The target is a DUF1805 domain-containing protein from Thermoprotei.

Target sequence: MSLPYTSVHVKLVEVNGSKLLGVEIELPNAPPLIVLRGNRGFIMCGYLDIKVADKLGLVAGRVVGVSSVDELLDKEIVEASSKAIELGIKPGVKVKEVINVL

Starting minibinder sequence: NNPPGDVMAVLKEIVPLLADEVELAPKKKGKRRIRRMYRRLRAFVEKGYAKAKEEILSPNETILELQFPPAEEGDDDDEDNGPFVMLVRFRRIN

All structures and binding outcomes described here come from computation, and none has been measured.

What happens when the starting design, our first parent sequence, receives I14L/L87R? Binder I14, in helix 1, rests against target L33 and M44, while binder L87, in strand 3, makes a backbone hydrogen bond to target V8.

The variant ranks lower and is set aside. Its L14 touches target V35 and M44, and its R87 lies against target Y5 while adding a backbone bond to T6. However, binder V10 and L24 lose their contacts with target R37 and Y47, so losses along the helix may outweigh gains along the strand.

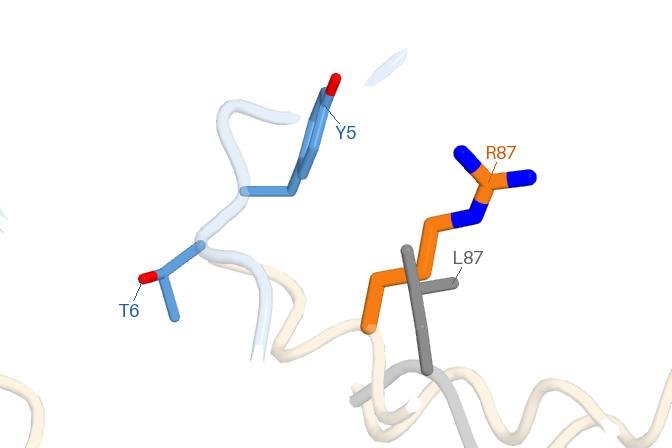
L87R beside target Y5 and T6, with the old binder overlaid on the new pose, the old side chain gray, the new one orange and target residues blue. Throughout, dashed lines are the polar contacts of just the one model drawn; some don't hold up in repeat predictions, and the text doesn't count them.

How does the aromatic pair L18Y/F84Y fare? Binder L18, in helix 1, only grazes target L33, M44, Y47 and D49, and binder F84, in strand 3, brushes target T6.

The pair is predicted to be strongly deleterious, and the parent sequence stays. No reliable pose emerges, so contacts cannot explain the drop. Light contact is evidently no guarantee that a position is free to change.

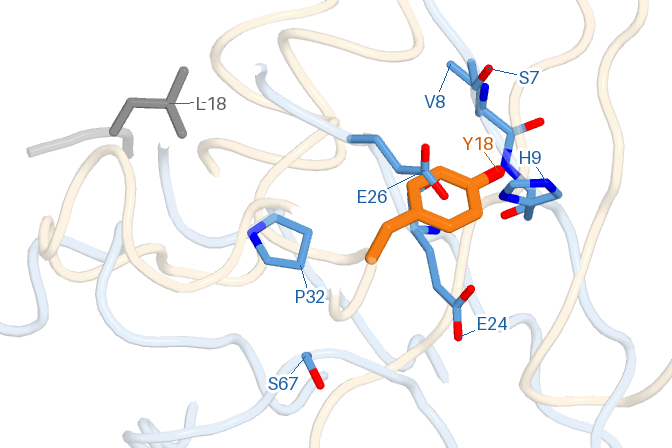
L18Y overlaid on the parent pose, with target residues including S7, V8, H9 and E26.

Does it matter which positive side chain sits at binder position 91? R91K changes a strand 3 residue whose backbone bonds to that of target L12.

The edit is predicted to be neutral and is not kept. Binder K91 makes backbone bonds to target V10 and L12. Pairing of this kind uses main-chain atoms, which probably explains why a similar side chain serves about as well.

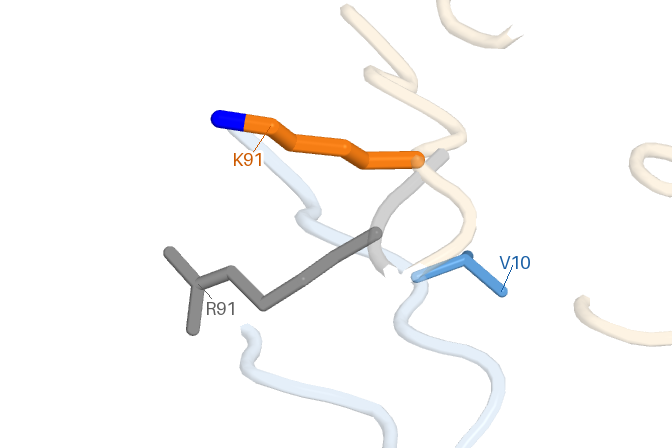
R91K near target V10, with the old binder overlaid on the new pose.

What if two helix 1 leucines grow into aromatics, as in L18W/L24F? Binder L18 has only its glancing contacts around target L33 and M44, whereas binder L24 sits against target Y47.

The modelled interface deteriorates, leaving the parent sequence in place. Binder W18 reaches target L27 and L33, and F24 retains target Y47. Binder R33 and L87 also gain contacts with target P28 and Y5. These additions do not explain the result, although the bulky rings may be awkward to accommodate.

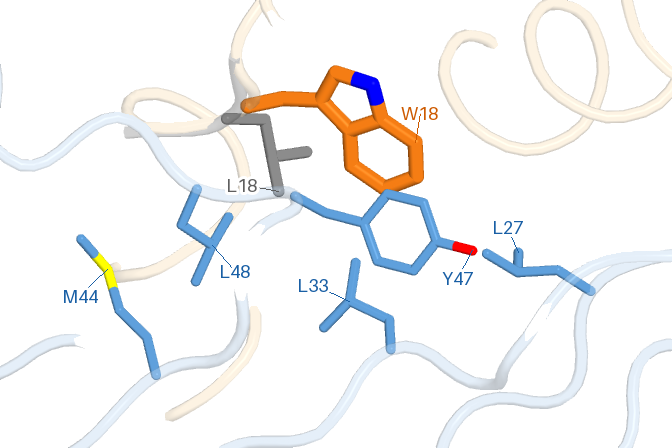
L18W among target L27, L33, M44, Y47 and L48.

What does L17F/A19E do to helix 1? Binder L17 nestles among target F42, L48, V52, A53 and L58 and bonds to the backbone of target D49. Binder A19 makes a backbone bond to target Y47.

This variant ranks below the parent sequence and is dropped. Its placement on the target is uncertain. A rigid ring might fit poorly where leucine is so closely surrounded, or glutamate might be unwelcome near target D49, but the two effects cannot be separated.

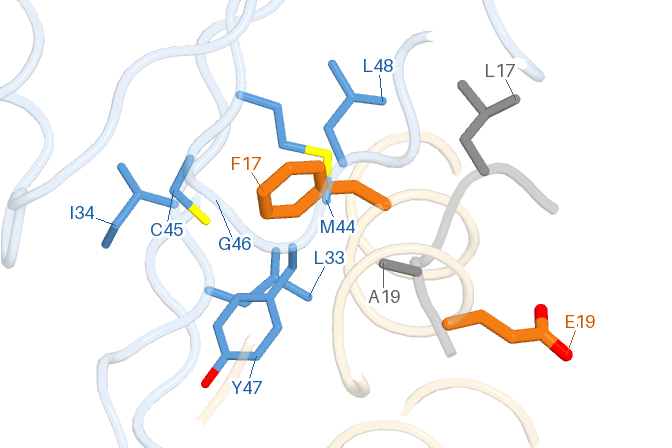
L17F/A19E overlaid on the parent pose, with target residues including L33, M44, Y47 and L48.

What comes of the two small trims in L11V/Y38F? Binder L11, in helix 1, contacts target I25, and binder Y38, in helix 2, just reaches target Y47.

Together they rank far lower, and neither is retained. There is no dependable pose to inspect. Valine is shorter than leucine and less suited to a helix, while phenylalanine lacks tyrosine's hydroxyl, so either edit could contribute.

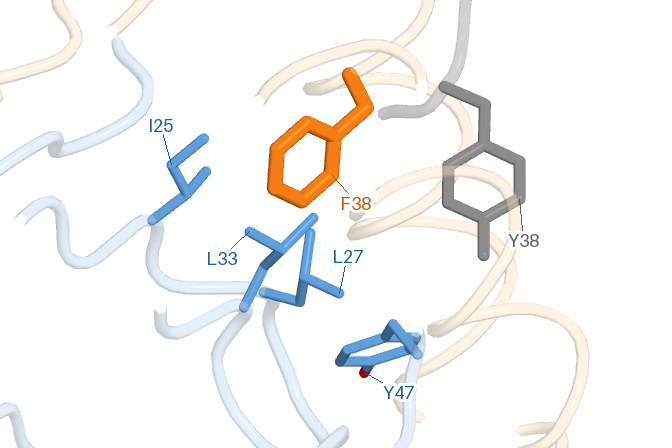
Y38F overlaid on the parent pose, near target I25, L27, L33 and Y47.

What follows from Y38N alone? It puts a small polar side chain in place of the binder ring that skims target Y47.

The edit is predicted to be deleterious, so tyrosine stays. Binder N38 makes no lasting contact with the target. Since little direct contact is lost, the tyrosine may also help support the binder's own structure.

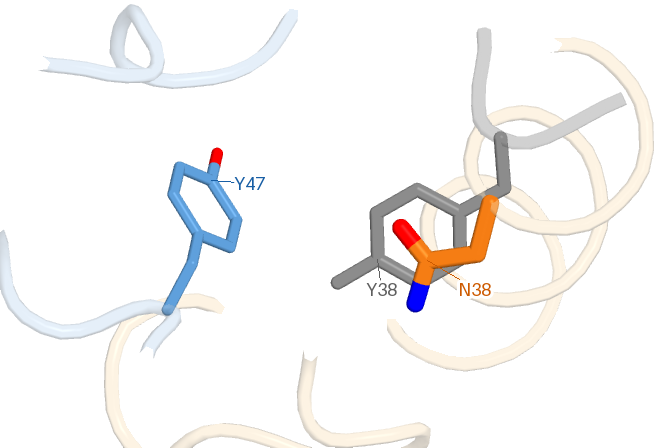
Y38N next to target Y47.

Where does I14T/L18Y rank? Binder I14 leans on target L33 and M44, both of which binder L18 touches lightly.

It falls far below the parent sequence and is discarded, with no trustworthy pose. Threonine may be too small and polar for this greasy patch. Both variants containing L18Y fare very poorly, which casts suspicion on that edit too, though neither isolates it.

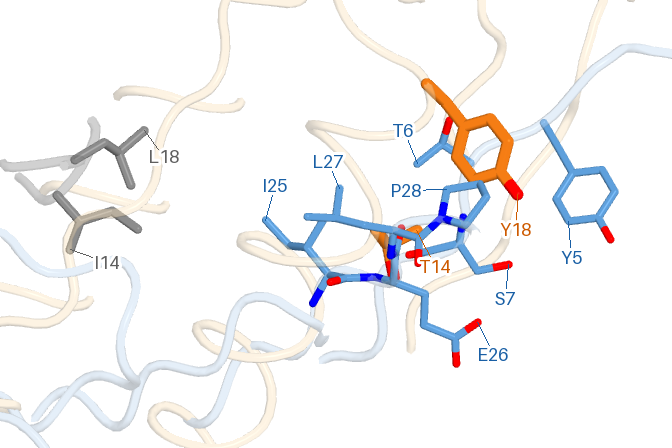
I14T/L18Y overlaid on the parent pose, with target residues including Y5, T6, I25 and L27.

What is the effect of the conservative pair V10I/I34L? Binder V10, in helix 1, lies against target R37, while binder I34, in helix 2, has no consistent target partner.

The ranking is essentially unchanged, and the parent sequence stays. Binder I10 adds target L21 and V23, L34 meets target Y47, and strand 3 gains backbone bonds. Binder L17 loses target A53, however, and the contacts do not explain why the gains bring no benefit.

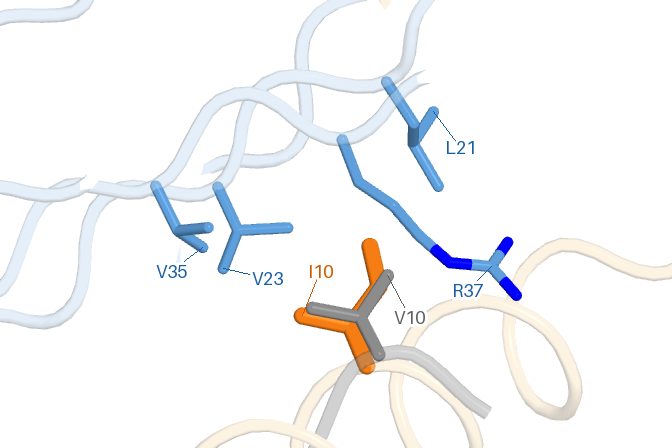
V10I among target L21, V23, V35 and R37.

And what about Y38F by itself? This keeps the binder ring that faintly touches target Y47 and removes only the hydroxyl.

It ranks lower and is not adopted. The pose shifts, with binder F38 meeting target I25 and binder R33 meeting target P28. Meanwhile, binder L17 loses target F42 and L48 and its backbone bond to D49. As neither asparagine nor phenylalanine matches tyrosine, the position may need both the ring and its polar tip.

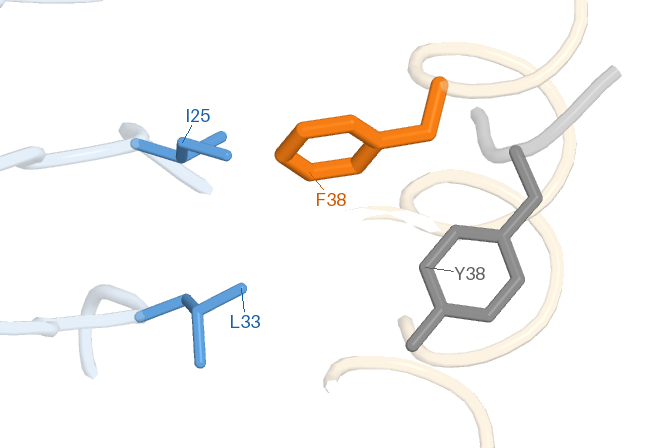
Y38F near target I25 and L33, with the old binder overlaid on the new pose.

How does the interface respond to D20L/V88F? Binder D20, in helix 1, has no persistent target contact, and binder V88, in strand 3, grazes target V10.

The modelled interface improves greatly, and this variant becomes the parent sequence. Binder L20 meets target L58, and F88 rests on target V8. The binder also repositions, with its I14, L17 and A19 losing target M44, L58 and Y47, respectively. Covering nonpolar target surface at two sites plausibly helps, but neither edit can be credited alone.

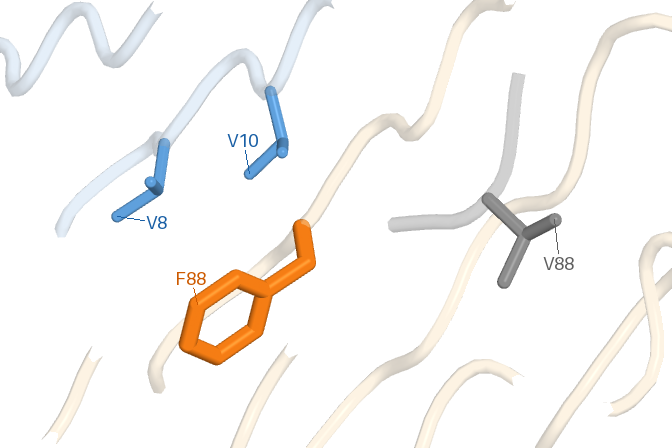
V88F beside target V8 and V10, with the old binder overlaid on the new pose.

What happens when G30I gives a loop glycine a side chain? Binder G30 has no regular contact with the target.

The edit is predicted to be neutral and is left behind. Binder I30 finds no stable partner either, so its added nonpolar surface probably goes unused.

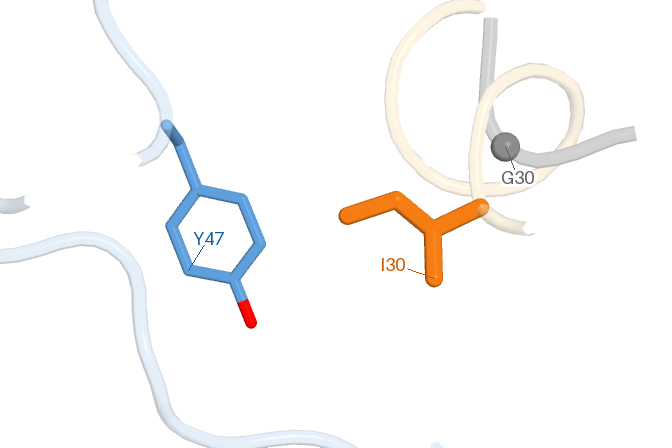
G30I and target Y47, with the old binder overlaid on the new pose.

What does the polar edit M86N do in strand 3? Binder M86 lightly touches target T6 and V8.

The modelled interface deteriorates sharply, so methionine stays. Binder N86 holds no contact, and the pose changes: binder N60 and T62 bond to the backbone of target L12 and V10, while binder P83, F84 and V85 lose contacts at target L3 and P4. Asparagine is a poor strand former and may unsettle the original pairing.

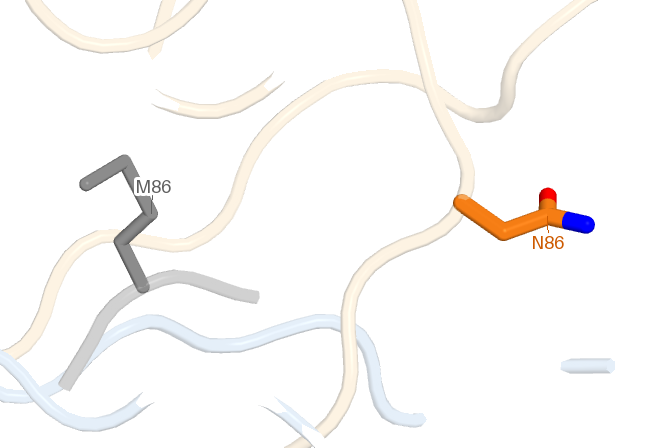
M86N with the old binder overlaid on the new pose and no target residue near enough to draw.

How does G5I fare, near the binder's N terminus? Binder G5 lies in a loop and makes no sustained target contact.

This edit is predicted to be beneficial and joins the parent sequence. Binder I5 settles against target L12, while binder L17 and L24 gain target V35 and L58. Binder F84 loses target P4, and binder R91 approaches the similarly charged target K11. Unlike at position 30, isoleucine here finds a hydrophobic partner, which likely accounts for the difference.

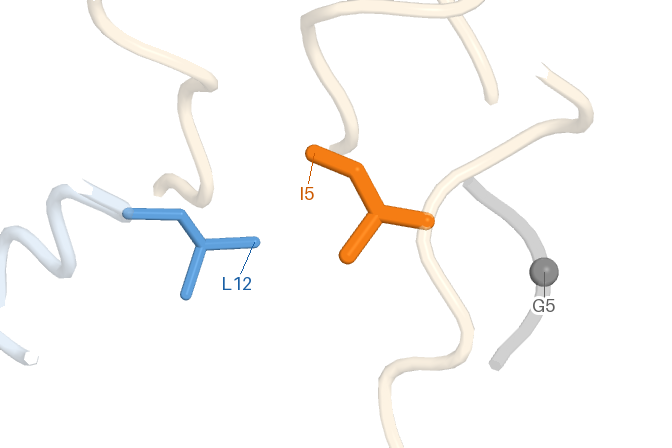
G5I beside target L12, with the old binder overlaid on the new pose.

What if L17K/R91M adds one positive charge and removes another? Binder L17 now touches target V35 and R37. Binder R91 pairs with the backbone of target V10 and L12, close to target K11.

The variant ranks lower and is dropped. Binder M91 keeps the backbone bonds and contacts target H9 and K11, but binder K17 puts its charge beside target R37. Binder E13 loses its salt bridge to that arginine, although binder E21 gains one, and binder I5 leaves target L12. Repulsion at position 17 may outweigh any relief at 91.

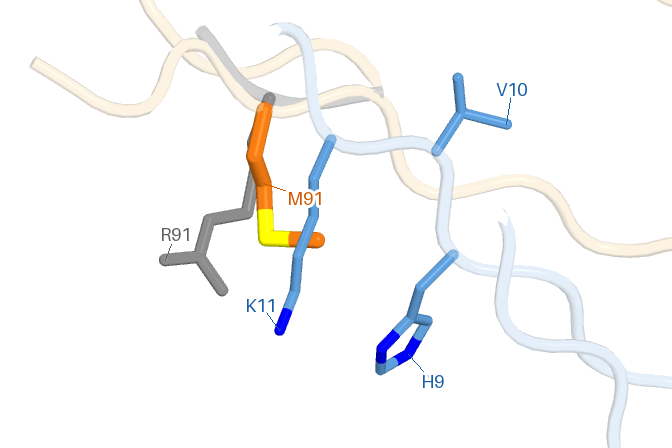
R91M alongside target H9, V10 and K11.

What results from the neighboring edits E13Y/I14Q? Binder E13 forms the salt bridge with target R37, and binder I14 now sits on target V10 and V23.

The prediction is strongly deleterious, and the parent sequence stands. Binder Y13 merely brushes target R37, and Q14 skims target L21 and V23. Despite some gains elsewhere, binder V10 and L17 lose target L12 and V35. Removing a charge pair and a hydrophobic contact together probably loosens this stretch of helix.

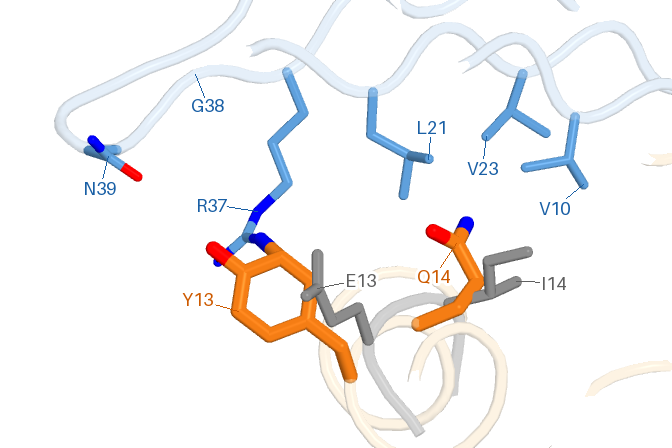
E13Y/I14Q with target residues including V10, L21, V23 and R37.

How does R33L/V85Y compare? Binder R33, in helix 2, rests on target P28. Binder V85, in strand 3, touches target M1, L3 and Y5 and bonds to the backbone of P4 and T6.

It ranks about level with the parent sequence and is not kept. Binder L33 only grazes the target around P28, while Y85 preserves both backbone bonds and lies against target P4 and Y5. The intact strand pairing may explain the tolerance.

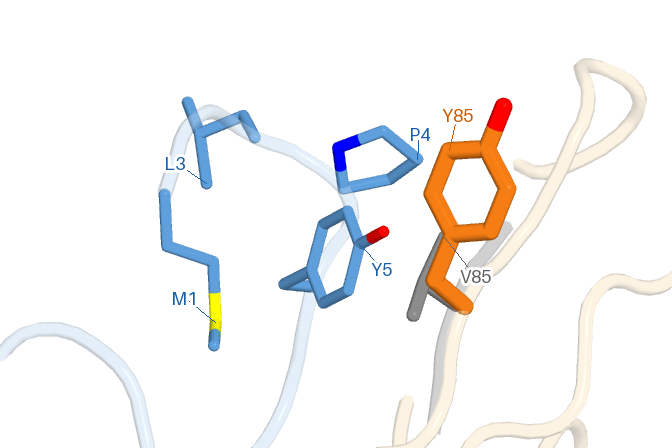
V85Y near target M1, L3, P4 and Y5.

What does E21I/I34K do across the two helices? Binder E21 lies against target L33 and M44, and binder I34 now also touches target L33.

The variant ranks higher and becomes the parent sequence. Binder I21 fits among target L33, V35 and L48, while K34 lies along target L27 and Y47. Among other adjustments, binder E13 adds a hydrogen bond to target R37. Isoleucine probably suits this nonpolar patch better than glutamate, and lysine's long chain can also pack, though their contributions are not separated.

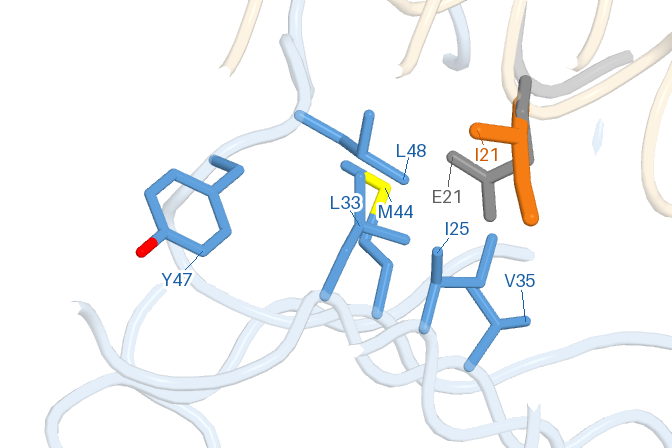
E21I among target I25, L33, V35, M44, Y47 and L48.

The best design overall carries G5I/D20L/E21I/I34K/V88F. It ranks far above the start, and its interface is predicted with confidence.

Final sequence: NNPPIDVMAVLKEIVPLLALIVELAPKKKGKRRKRRMYRRLRAFVEKGYAKAKEEILSPNETILELQFPPAEEGDDDDEDNGPFVMLFRFRRIN

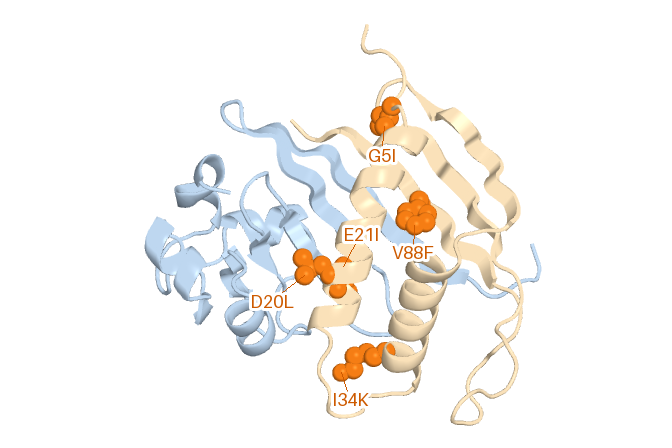
The final complex, with the target pale blue, the binder pale orange and side chains that differ from the start as orange spheres.

What, then, does this target want from a binder? The predictions favor a strand that pairs with the target backbone from P4 to E14, through binder positions 85, 87, 89, 91 and 93. Some side-chain variation appears tolerated at 85 and 91, while methionine is much preferred to asparagine at 86. Beside this strand, the best model covers nonpolar target surface with hydrophobic residues: binder I5 on target L12, F88 on target V8, and I14, L17, L20, I21 and L24 along a patch running from target V10 through V35 to F42 and L48. Binder E13 supplies a negative partner for target R37, and tyrosine is the favored residue of those tried at binder position 38.

The predictions also suggest avoiding polar residues at binder position 14, positive charge at 17, and large rings at 17 or 18, although these warnings all rest on paired edits. Added hydrophobic bulk looks most useful where it reaches a nonpolar target residue and leaves the strand pairing intact.